The target is a MarR family DNA-binding transcriptional regulator from Cohnella.

Target sequence: MDLNDGAIGYLLSRAYFLHKKKATQLLEAFGITPEQYGILHQLNKQEGITQKALAELHGKDQTSIGKTLERLENKKLVIRKTDQVDRRAILLYLSSEGKALYEETFPVMQGLNGDLVDRITPEGNDQLTALLRKLNQALNS

Starting minibinder sequence: ENFFSEEEALEIIELFKEVVEFLKEFFPGDEEPTELLEEFDEFLEELAKIRDIDPDEFFDDLRDLIVYFPYLVIELARFRRQ

Here is the predicted structure of the unmutated complex.
Amino acid sequence: MDLNDGAIGYLLSRAYFLHKKKATQLLEAFGITPEQYGILHQLNKQEGITQKALAELHGKDQTSIGKTLERLENKKLVIRKTDQVDRRAILLYLSSEGKALYEETFPVMQGLNGDLVDRITPEGNDQLTALLRKLNQALNS
Amino acid sequence: ENFFSEEEALEIIELFKEVVEFLKEFFPGDEEPTELLEEFDEFLEELAKIRDIDPDEFFDDLRDLIVYFPYLVIELARFRRQ
């Protein structure tokens, strides 16, 4: 059985787990997980989006994102507001506490990214990034 | 959403820890297999931190880990045959 031509699948999974391990270690002091940080990061880039839009941007199902958002809301890091134009829409924003926590954690996570770029060189990072985007597009159906 | 109770999830993690300890006995002193097993063992420890902060993320991570673990074993088996 050709179980996998999946040297690439194995390598992607290993890289994912190694990165998540390191991100978890760095974020422990701040009391958030890497996925929670990812939501803070995305909302810092683009506030006033729906849960559906956020789920699409992260490539995760709405139920998983919804649970993470509920936890962030309970921590008073994210707030929900009714859209003034479409009253059925609930829009997501960072609270002032969420913005402050993001500002504290962003440099730590950028430091991790910088360490990775140094290890594979800037040229290697550009090539890897381009290939990963291409792969994501090919796998996104 | 969660296919496992919390108790079942903890039992699965203990099973993974036991399998890792068993696999380490097959690769004493080998740098690459030992490093891979240590990486996996360290991630199992990080799951405890994730569980304490966000149990829903913990279950997502455990599900991913169950899918990943057979590939780890296959890679170790390939290494031993060389």

All structures and effects on binding described here are computed predictions, not measurements.

## Round 1: Y71M

Binder Y71, in helix 3, only grazes target Y10. Predicted binding improves after Y71M, and the variant becomes the reference. M71 rests against Y10, although binder E46 loses its hydrogen bond to target Q25. A flexible, nonpolar chain probably fits the target's ring better than tyrosine does.

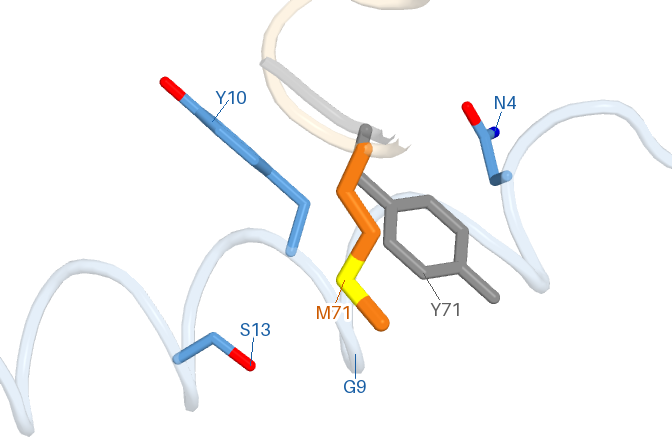
Y71M near target N4, G9, Y10 and S13, with the old side chain gray, the new one orange and target residues blue. The close-ups each come from a single predicted structure, whose polar contacts are dashed; some don't hold up in repeat predictions, and the text doesn't count them.

## Round 2: K49N, D54T, L65M

Binder K49 forms a salt bridge with target E28, and L65 contacts target F17. D54, in the loop between helices 2 and 3, bonds with target Q36 and R71. The variant's predicted binding is judged far worse, and the reference stands. No reliable complex emerges. Removing two salt bridges is a plausible cause, but the mutations cannot be separated.

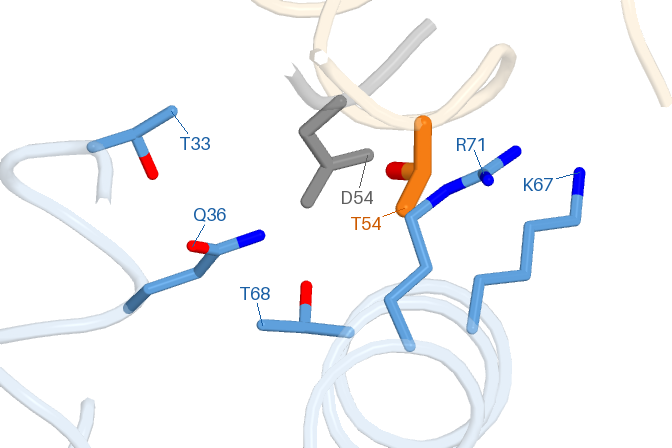
D54T overlaid on the reference pose, near target T33, Q36 and R71.

## Round 3: P55W

Binder P55 starts helix 3 and lies against target R71. The expected effect of P55W on affinity is strongly detrimental, so proline stays. The binder's placement becomes uncertain. Proline suits a helix's first turn, and tryptophan may both forfeit that rigidity and crowd the arginine.

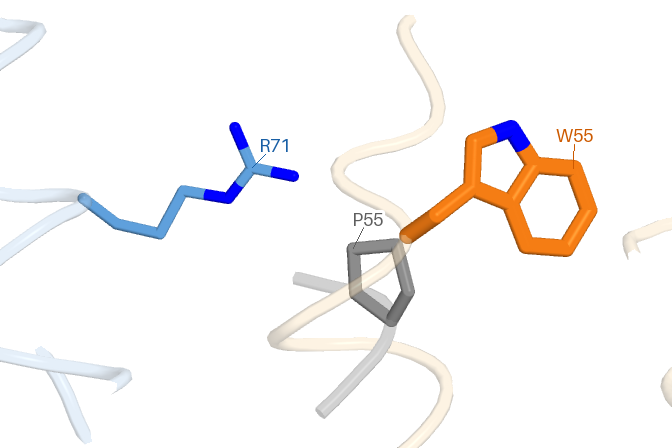
P55W beside target R71.

## Round 4: E42Y, D54W, D61W

Binder E42, D54 and D61 form salt bridges with target K21, R71 and K20, respectively. It would seem that these mutations leave predicted affinity much lower, and they are dropped. The model cannot dock the variant with confidence. Bulky, neutral rings probably substitute poorly for acids on this basic surface.

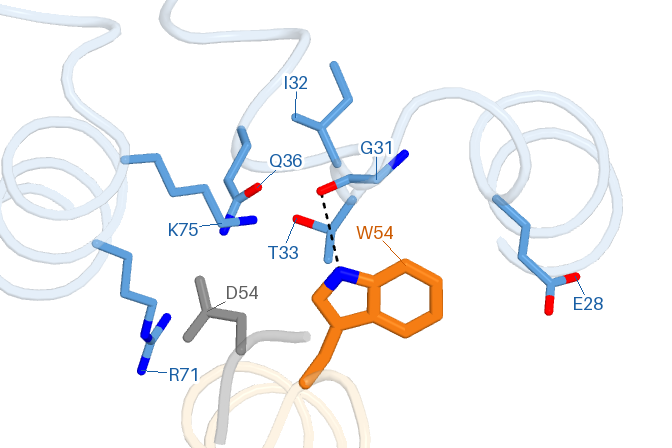
D54W near target T33, Q36, R71 and K75.

## Round 5: E42I, E57S, D64R

Binder E42 pairs with target K21, E57 bonds with target K20 and T33, and D64 skims target Y16 and F17. Grafting these mutations onto the reference greatly loosens its predicted grip, and none is kept. No dependable contacts can be assigned. Losing three acids and adding an arginine likely weakens attraction to the target's lysines.

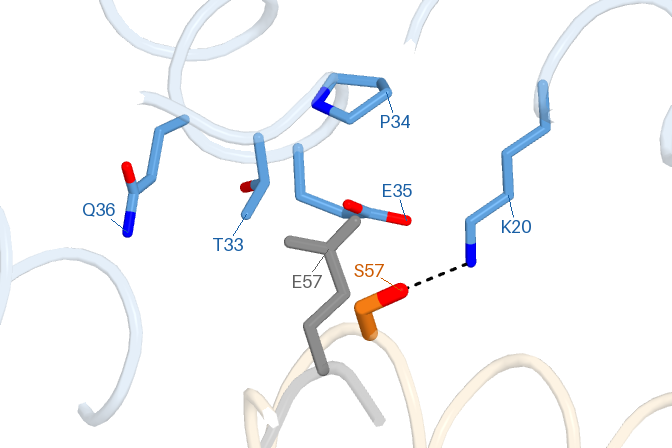
E57S near target K20, T33 and E35.

## Round 6: I12T, P55V, Y68F

Binder I12, in helix 1, has no persistent target contact. P55 meets target R71, while Y68 spans target Y10, S13, R14 and F17. Predicted affinity goes down sharply, and the reference is unchanged. The binding mode is unresolved. The lost proline, the missing hydroxyl or a disturbance of the binder's own fold could each contribute.

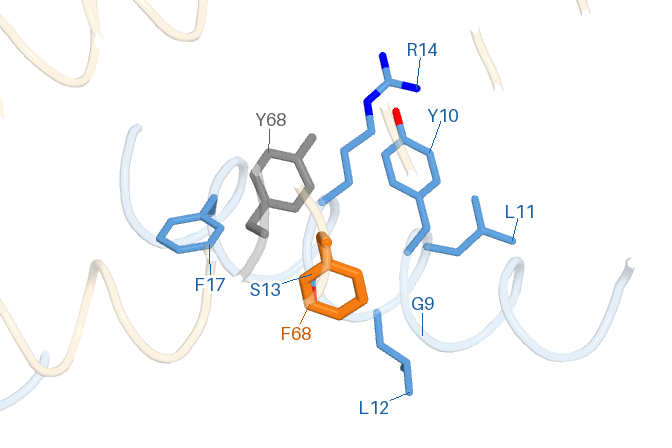
Y68F overlaid on the reference pose, near target Y10, S13, R14 and F17.

## Round 7: K49R, I53Q, Y68V

Binder K49 pairs with target E28, I53 covers target G31, I32 and T33, and Y68 lies across the Y10 to F17 patch. Modelled binding deteriorates severely, and the variant is discarded. Its orientation on the target is uncertain. Arginine preserves the charge, so lost nonpolar contact at 53 or 68 is a likelier, though untested, explanation.

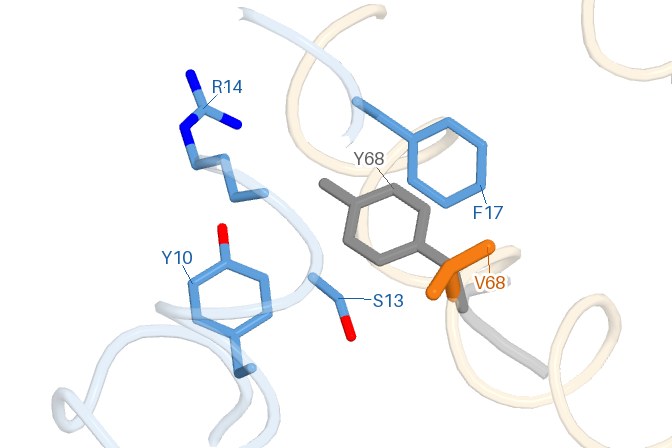
Y68V near target Y10, S13, R14 and F17.

## Round 8: D54Y

Binder D54 hydrogen-bonds to target Q36 and forms a salt bridge with target R71. Against the reference, the predicted binding of D54Y is judged far worse, so aspartate stays. This single mutation leaves no trustworthy complex, suggesting that the loop needs a small, charged side chain here.

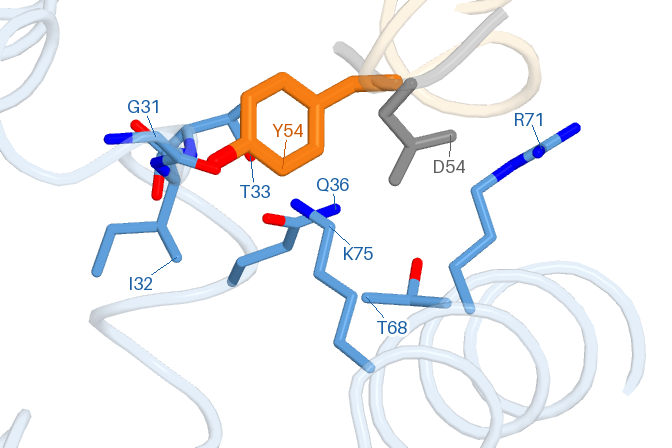
D54Y overlaid on the reference pose, near target Q36, R71 and K75.

## Round 9: E57Q, D64E, E75L

Binder E57 bonds with target K20 and T33 but sits near the like-charged target E35. D64 brushes target Y16 and F17, and E75 contacts target Y10. The computed effect on affinity is highly detrimental, and the set is dropped. The interface is poorly defined. Losing the K20 salt bridge may outweigh any relief of repulsion, although E57Q is not tested alone.

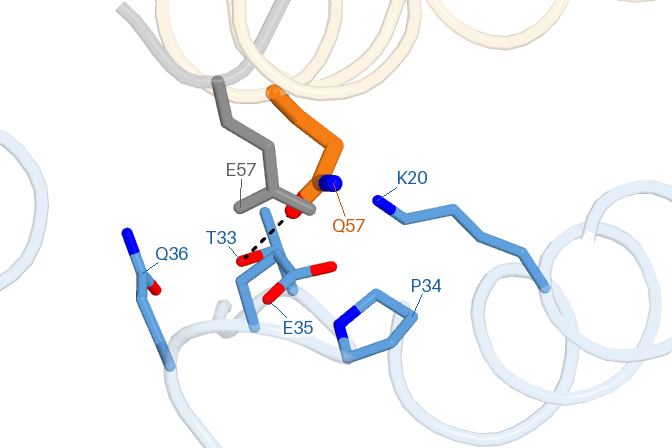
E57Q near target K20, T33 and E35.

## Round 10: M71N

Binder M71 rests against target Y10. M71N appears to leave predicted affinity far lower, so methionine is retained. The model finds no convincing placement. Asparagine is shorter and more polar than either methionine or the original tyrosine, and probably cannot cover the target's ring.

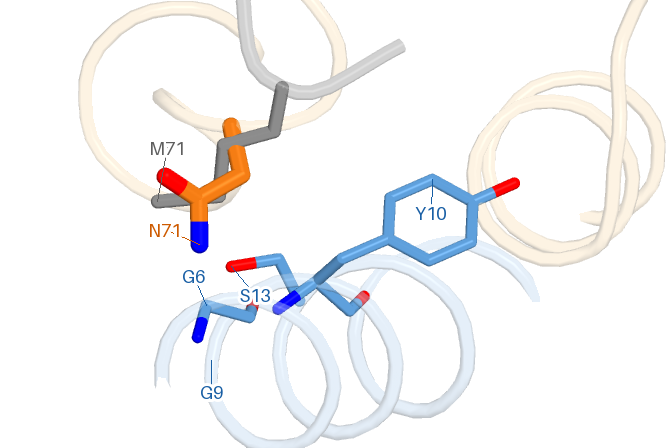
M71N overlaid on the reference pose, near target G9, Y10 and S13.

## Round 11: E42Y, P55G, Y68E

Binder E42 pairs with target K21, P55 touches target R71, and Y68 covers the patch around target R14 and F17. Adding these mutations greatly loosens the modelled grip, and the reference stands. No reliable arrangement results. A salt bridge, a rigid helix start and an aromatic contact are removed together, and any could matter.

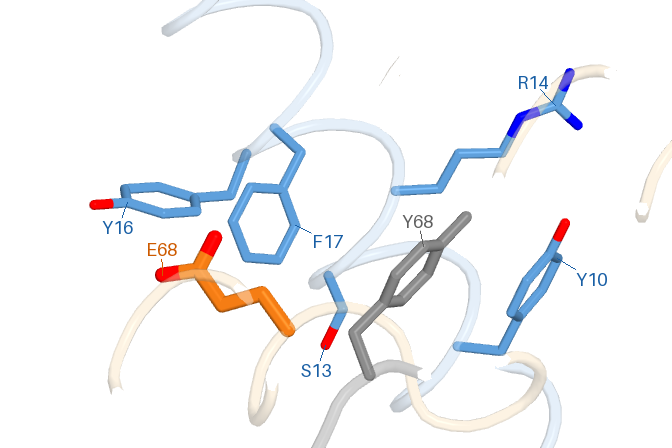
Y68E near target Y10, S13, R14 and F17.

## Round 12: F43V

Binder F43, in helix 2, sits against target F17 and L18. Predicted affinity falls steeply for F43V, so phenylalanine stays. The complex is no longer predicted with confidence. Valine is probably too short to fill this hydrophobic contact, and its branching also suits a helix less well.

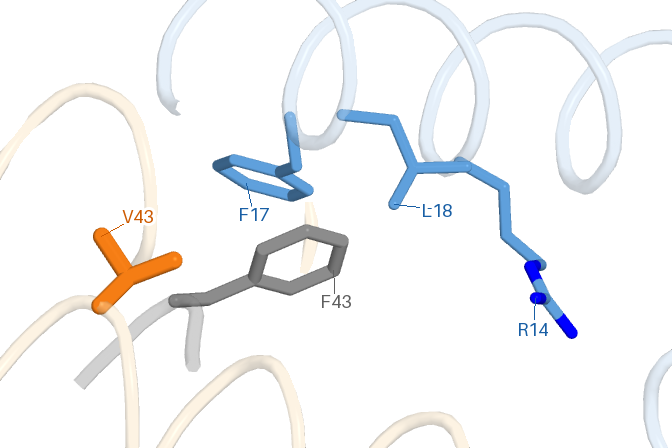
F43V near target R14, F17 and L18.

## Round 13: E46D, D54S, D64N

Binder E46 lies along target K21 and Q25, D54 bonds with target Q36 and R71, and D64 lightly touches target Y16 and F17. Predicted binding deteriorates greatly, and nothing is carried forward. The docking is uncertain. Serine is small but uncharged, so the result is consistent with a need for charge at 54, without isolating it.

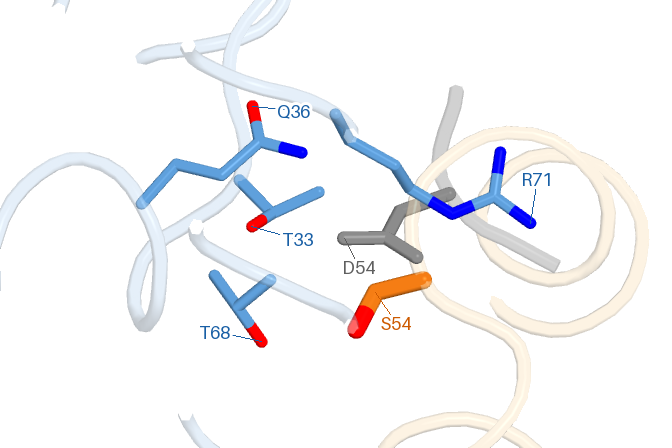
D54S near target T33, Q36 and R71.

## Round 14: E1R, D61S, Y68V

Binder E1 grazes target K67, D61 forms a salt bridge with target K20, and Y68 spans target Y10, S13, R14 and F17. The variant's computed binding is judged far worse, and it is set aside.

R1 makes no lasting contact, S61 holds K20 by a hydrogen bond alone, and V68 only skims S13. Binder E39 loses its packing against target R14, and F43 trades target L18 for K20. The lost aromatic coverage and salt bridge probably both contribute.

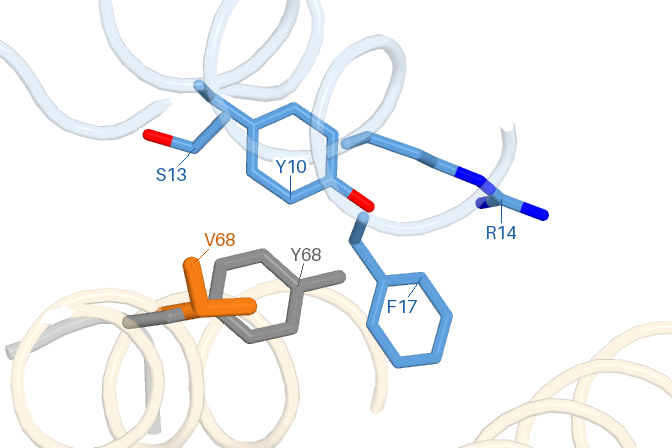
Y68V near target Y10, S13, R14 and F17.

## Round 15: L36F, E39D, L65N

Binder L36 brushes target Y10 and R14, E39 pairs with R14 and touches target L18, and L65 contacts target F17. The expected effect on affinity is strongly detrimental, so the reference holds. New contacts cannot be read reliably. Aspartate may fall short of R14, and asparagine is a poor partner for F17, but neither is isolated.

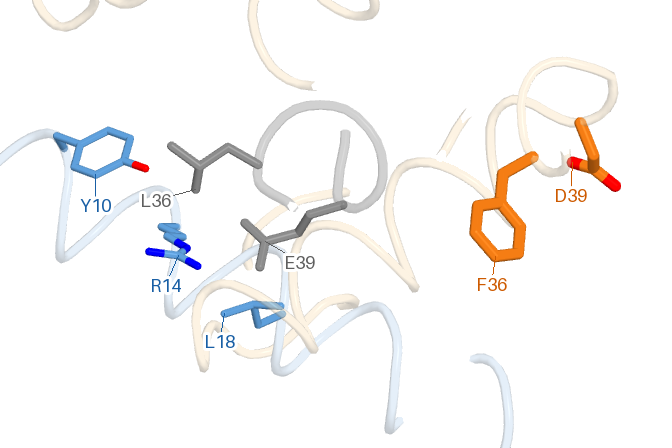
E39D and L36F overlaid on the reference pose, near target Y10, R14 and L18.

## Round 16: I53V

Binder I53 ends helix 2 against target G31, I32 and T33. I53V seems to leave predicted affinity about where it was, and it is not adopted. V53 keeps I32 and T33 but loses G31, while binder D64 settles against target F17. The site apparently tolerates a slightly smaller aliphatic residue.

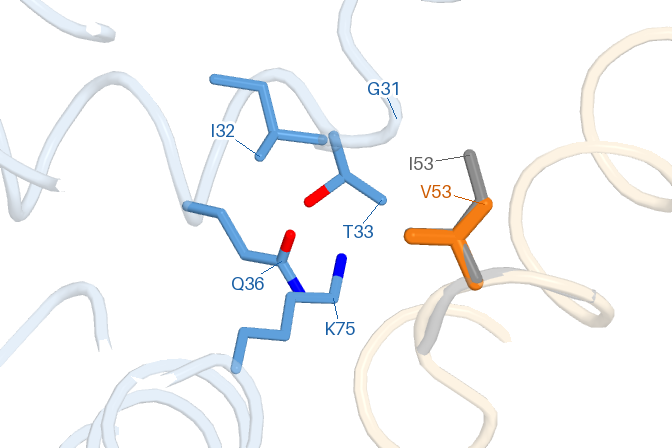
I53V near target G31, I32 and T33.

## Round 17: I53L, D60E, E75Y

Binder I53 covers target G31 to T33, D60 hydrogen-bonds to target S64 close to E35, and E75 contacts target Y10. Grafting on these mutations improves the predicted grip, and the variant becomes the reference.

L53 keeps the same partners, and Y75 lies against Y10. E60 retains the S64 bond and remains near E35, but adds a salt bridge to target K60. Binder E46 regains its bond to target Q25, and D64 meets target F17. The longer acid and the aromatic pairing are plausible contributors, though neither is tested alone.

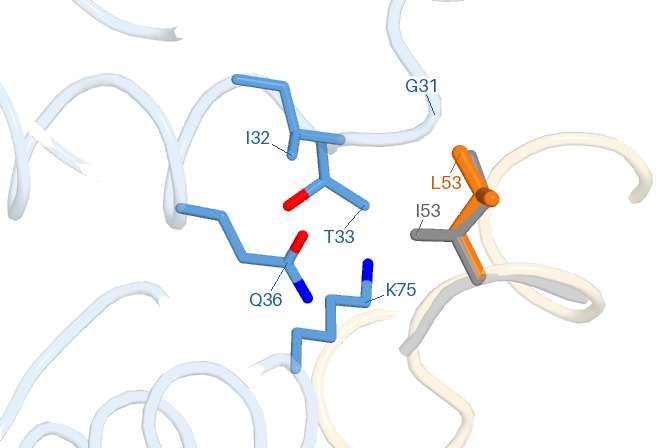
I53L near target G31, I32 and T33.

## Round 18: E39Y

Binder E39 forms a salt bridge with target R14 and touches target L18. Predicted affinity drops sharply for E39Y, so glutamate stays. The model cannot settle on a binding mode. Together with round 15, this suggests that R14 favors a partner with both negative charge and sufficient reach.

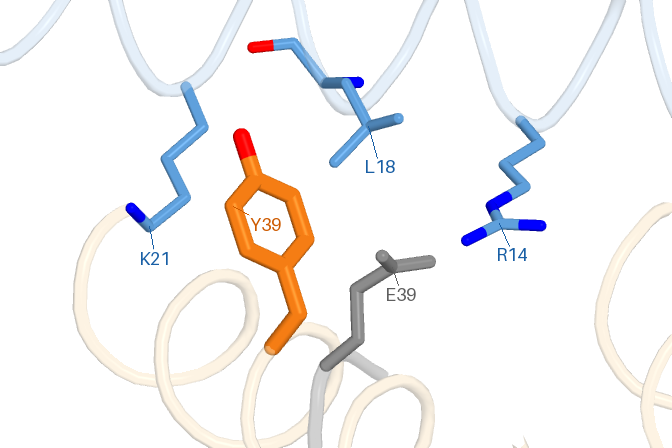
E39Y near target R14, L18 and K21.

## Round 19: E46T, R78N, F79I

Binder E46 touches target K21 and hydrogen-bonds to Q25, while R78 and F79, late in helix 3, have no consistent target contact. Predicted binding improves, and all three mutations enter the reference.

T46 gives up Q25 but nestles against target K20, K21 and T24. N78 hydrogen-bonds to target N4, and I79 remains off the interface. Binder I50 gains contact with K20, while F43 loses K21 and L53 loses I32. Closer packing at 46 and the new hydrogen bond may explain the gain, but their shares are unknown.

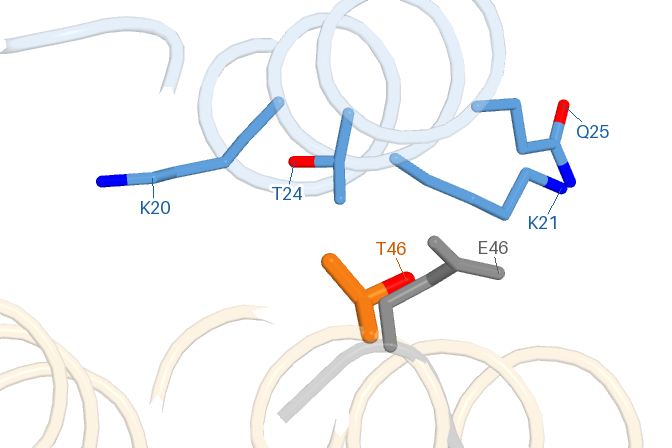
E46T near target K20, K21, T24 and Q25.

## Final design

The best design is that of round 19, carrying E46T, I53L, D60E, Y71M, E75Y, R78N and F79I. Its interface is modelled with confidence, and its predicted binding is far better than that of the start.

Final sequence: ENFFSEEEALEIIELFKEVVEFLKEFFPGDEEPTELLEEFDEFLETLAKIRDLDPDEFFEDLRDLIVYFPMLVIYLANIRRQ

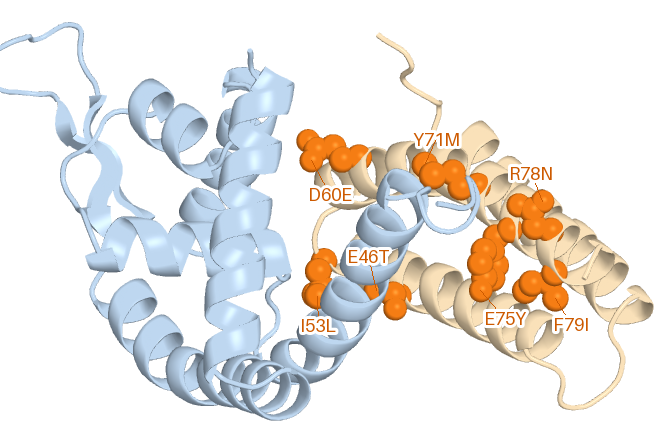
The final complex, with the target pale blue, the binder pale orange and side chains that differ from the start as orange spheres.

## What the predictions favor

The predictions favor nonpolar and aromatic coverage of target Y10, F17 and L18, supplied by binder F43, L65, Y68, M71, L72 and Y75. Single mutations support a large ring at 43 and a flexible, nonpolar chain at 71. The case for Y68 rests on combined mutations.

Around this patch, binder acids match the target's basic residues: E39 with R14, E42 with K21, D54 and D56 with R71, E57 and D61 with K20, and E60 with K60. Binder K49 answers target E28. E39 and D54 have the most direct support, as does the rigid P55. Position 53 accepts several aliphatic residues, while T46 and N78 are favored only as part of a set.

The predictions argue against replacing paired acids with aromatic residues, shrinking the hydrophobic contacts at 43 and 68, placing a short polar residue at 71, or adding bulk at 55.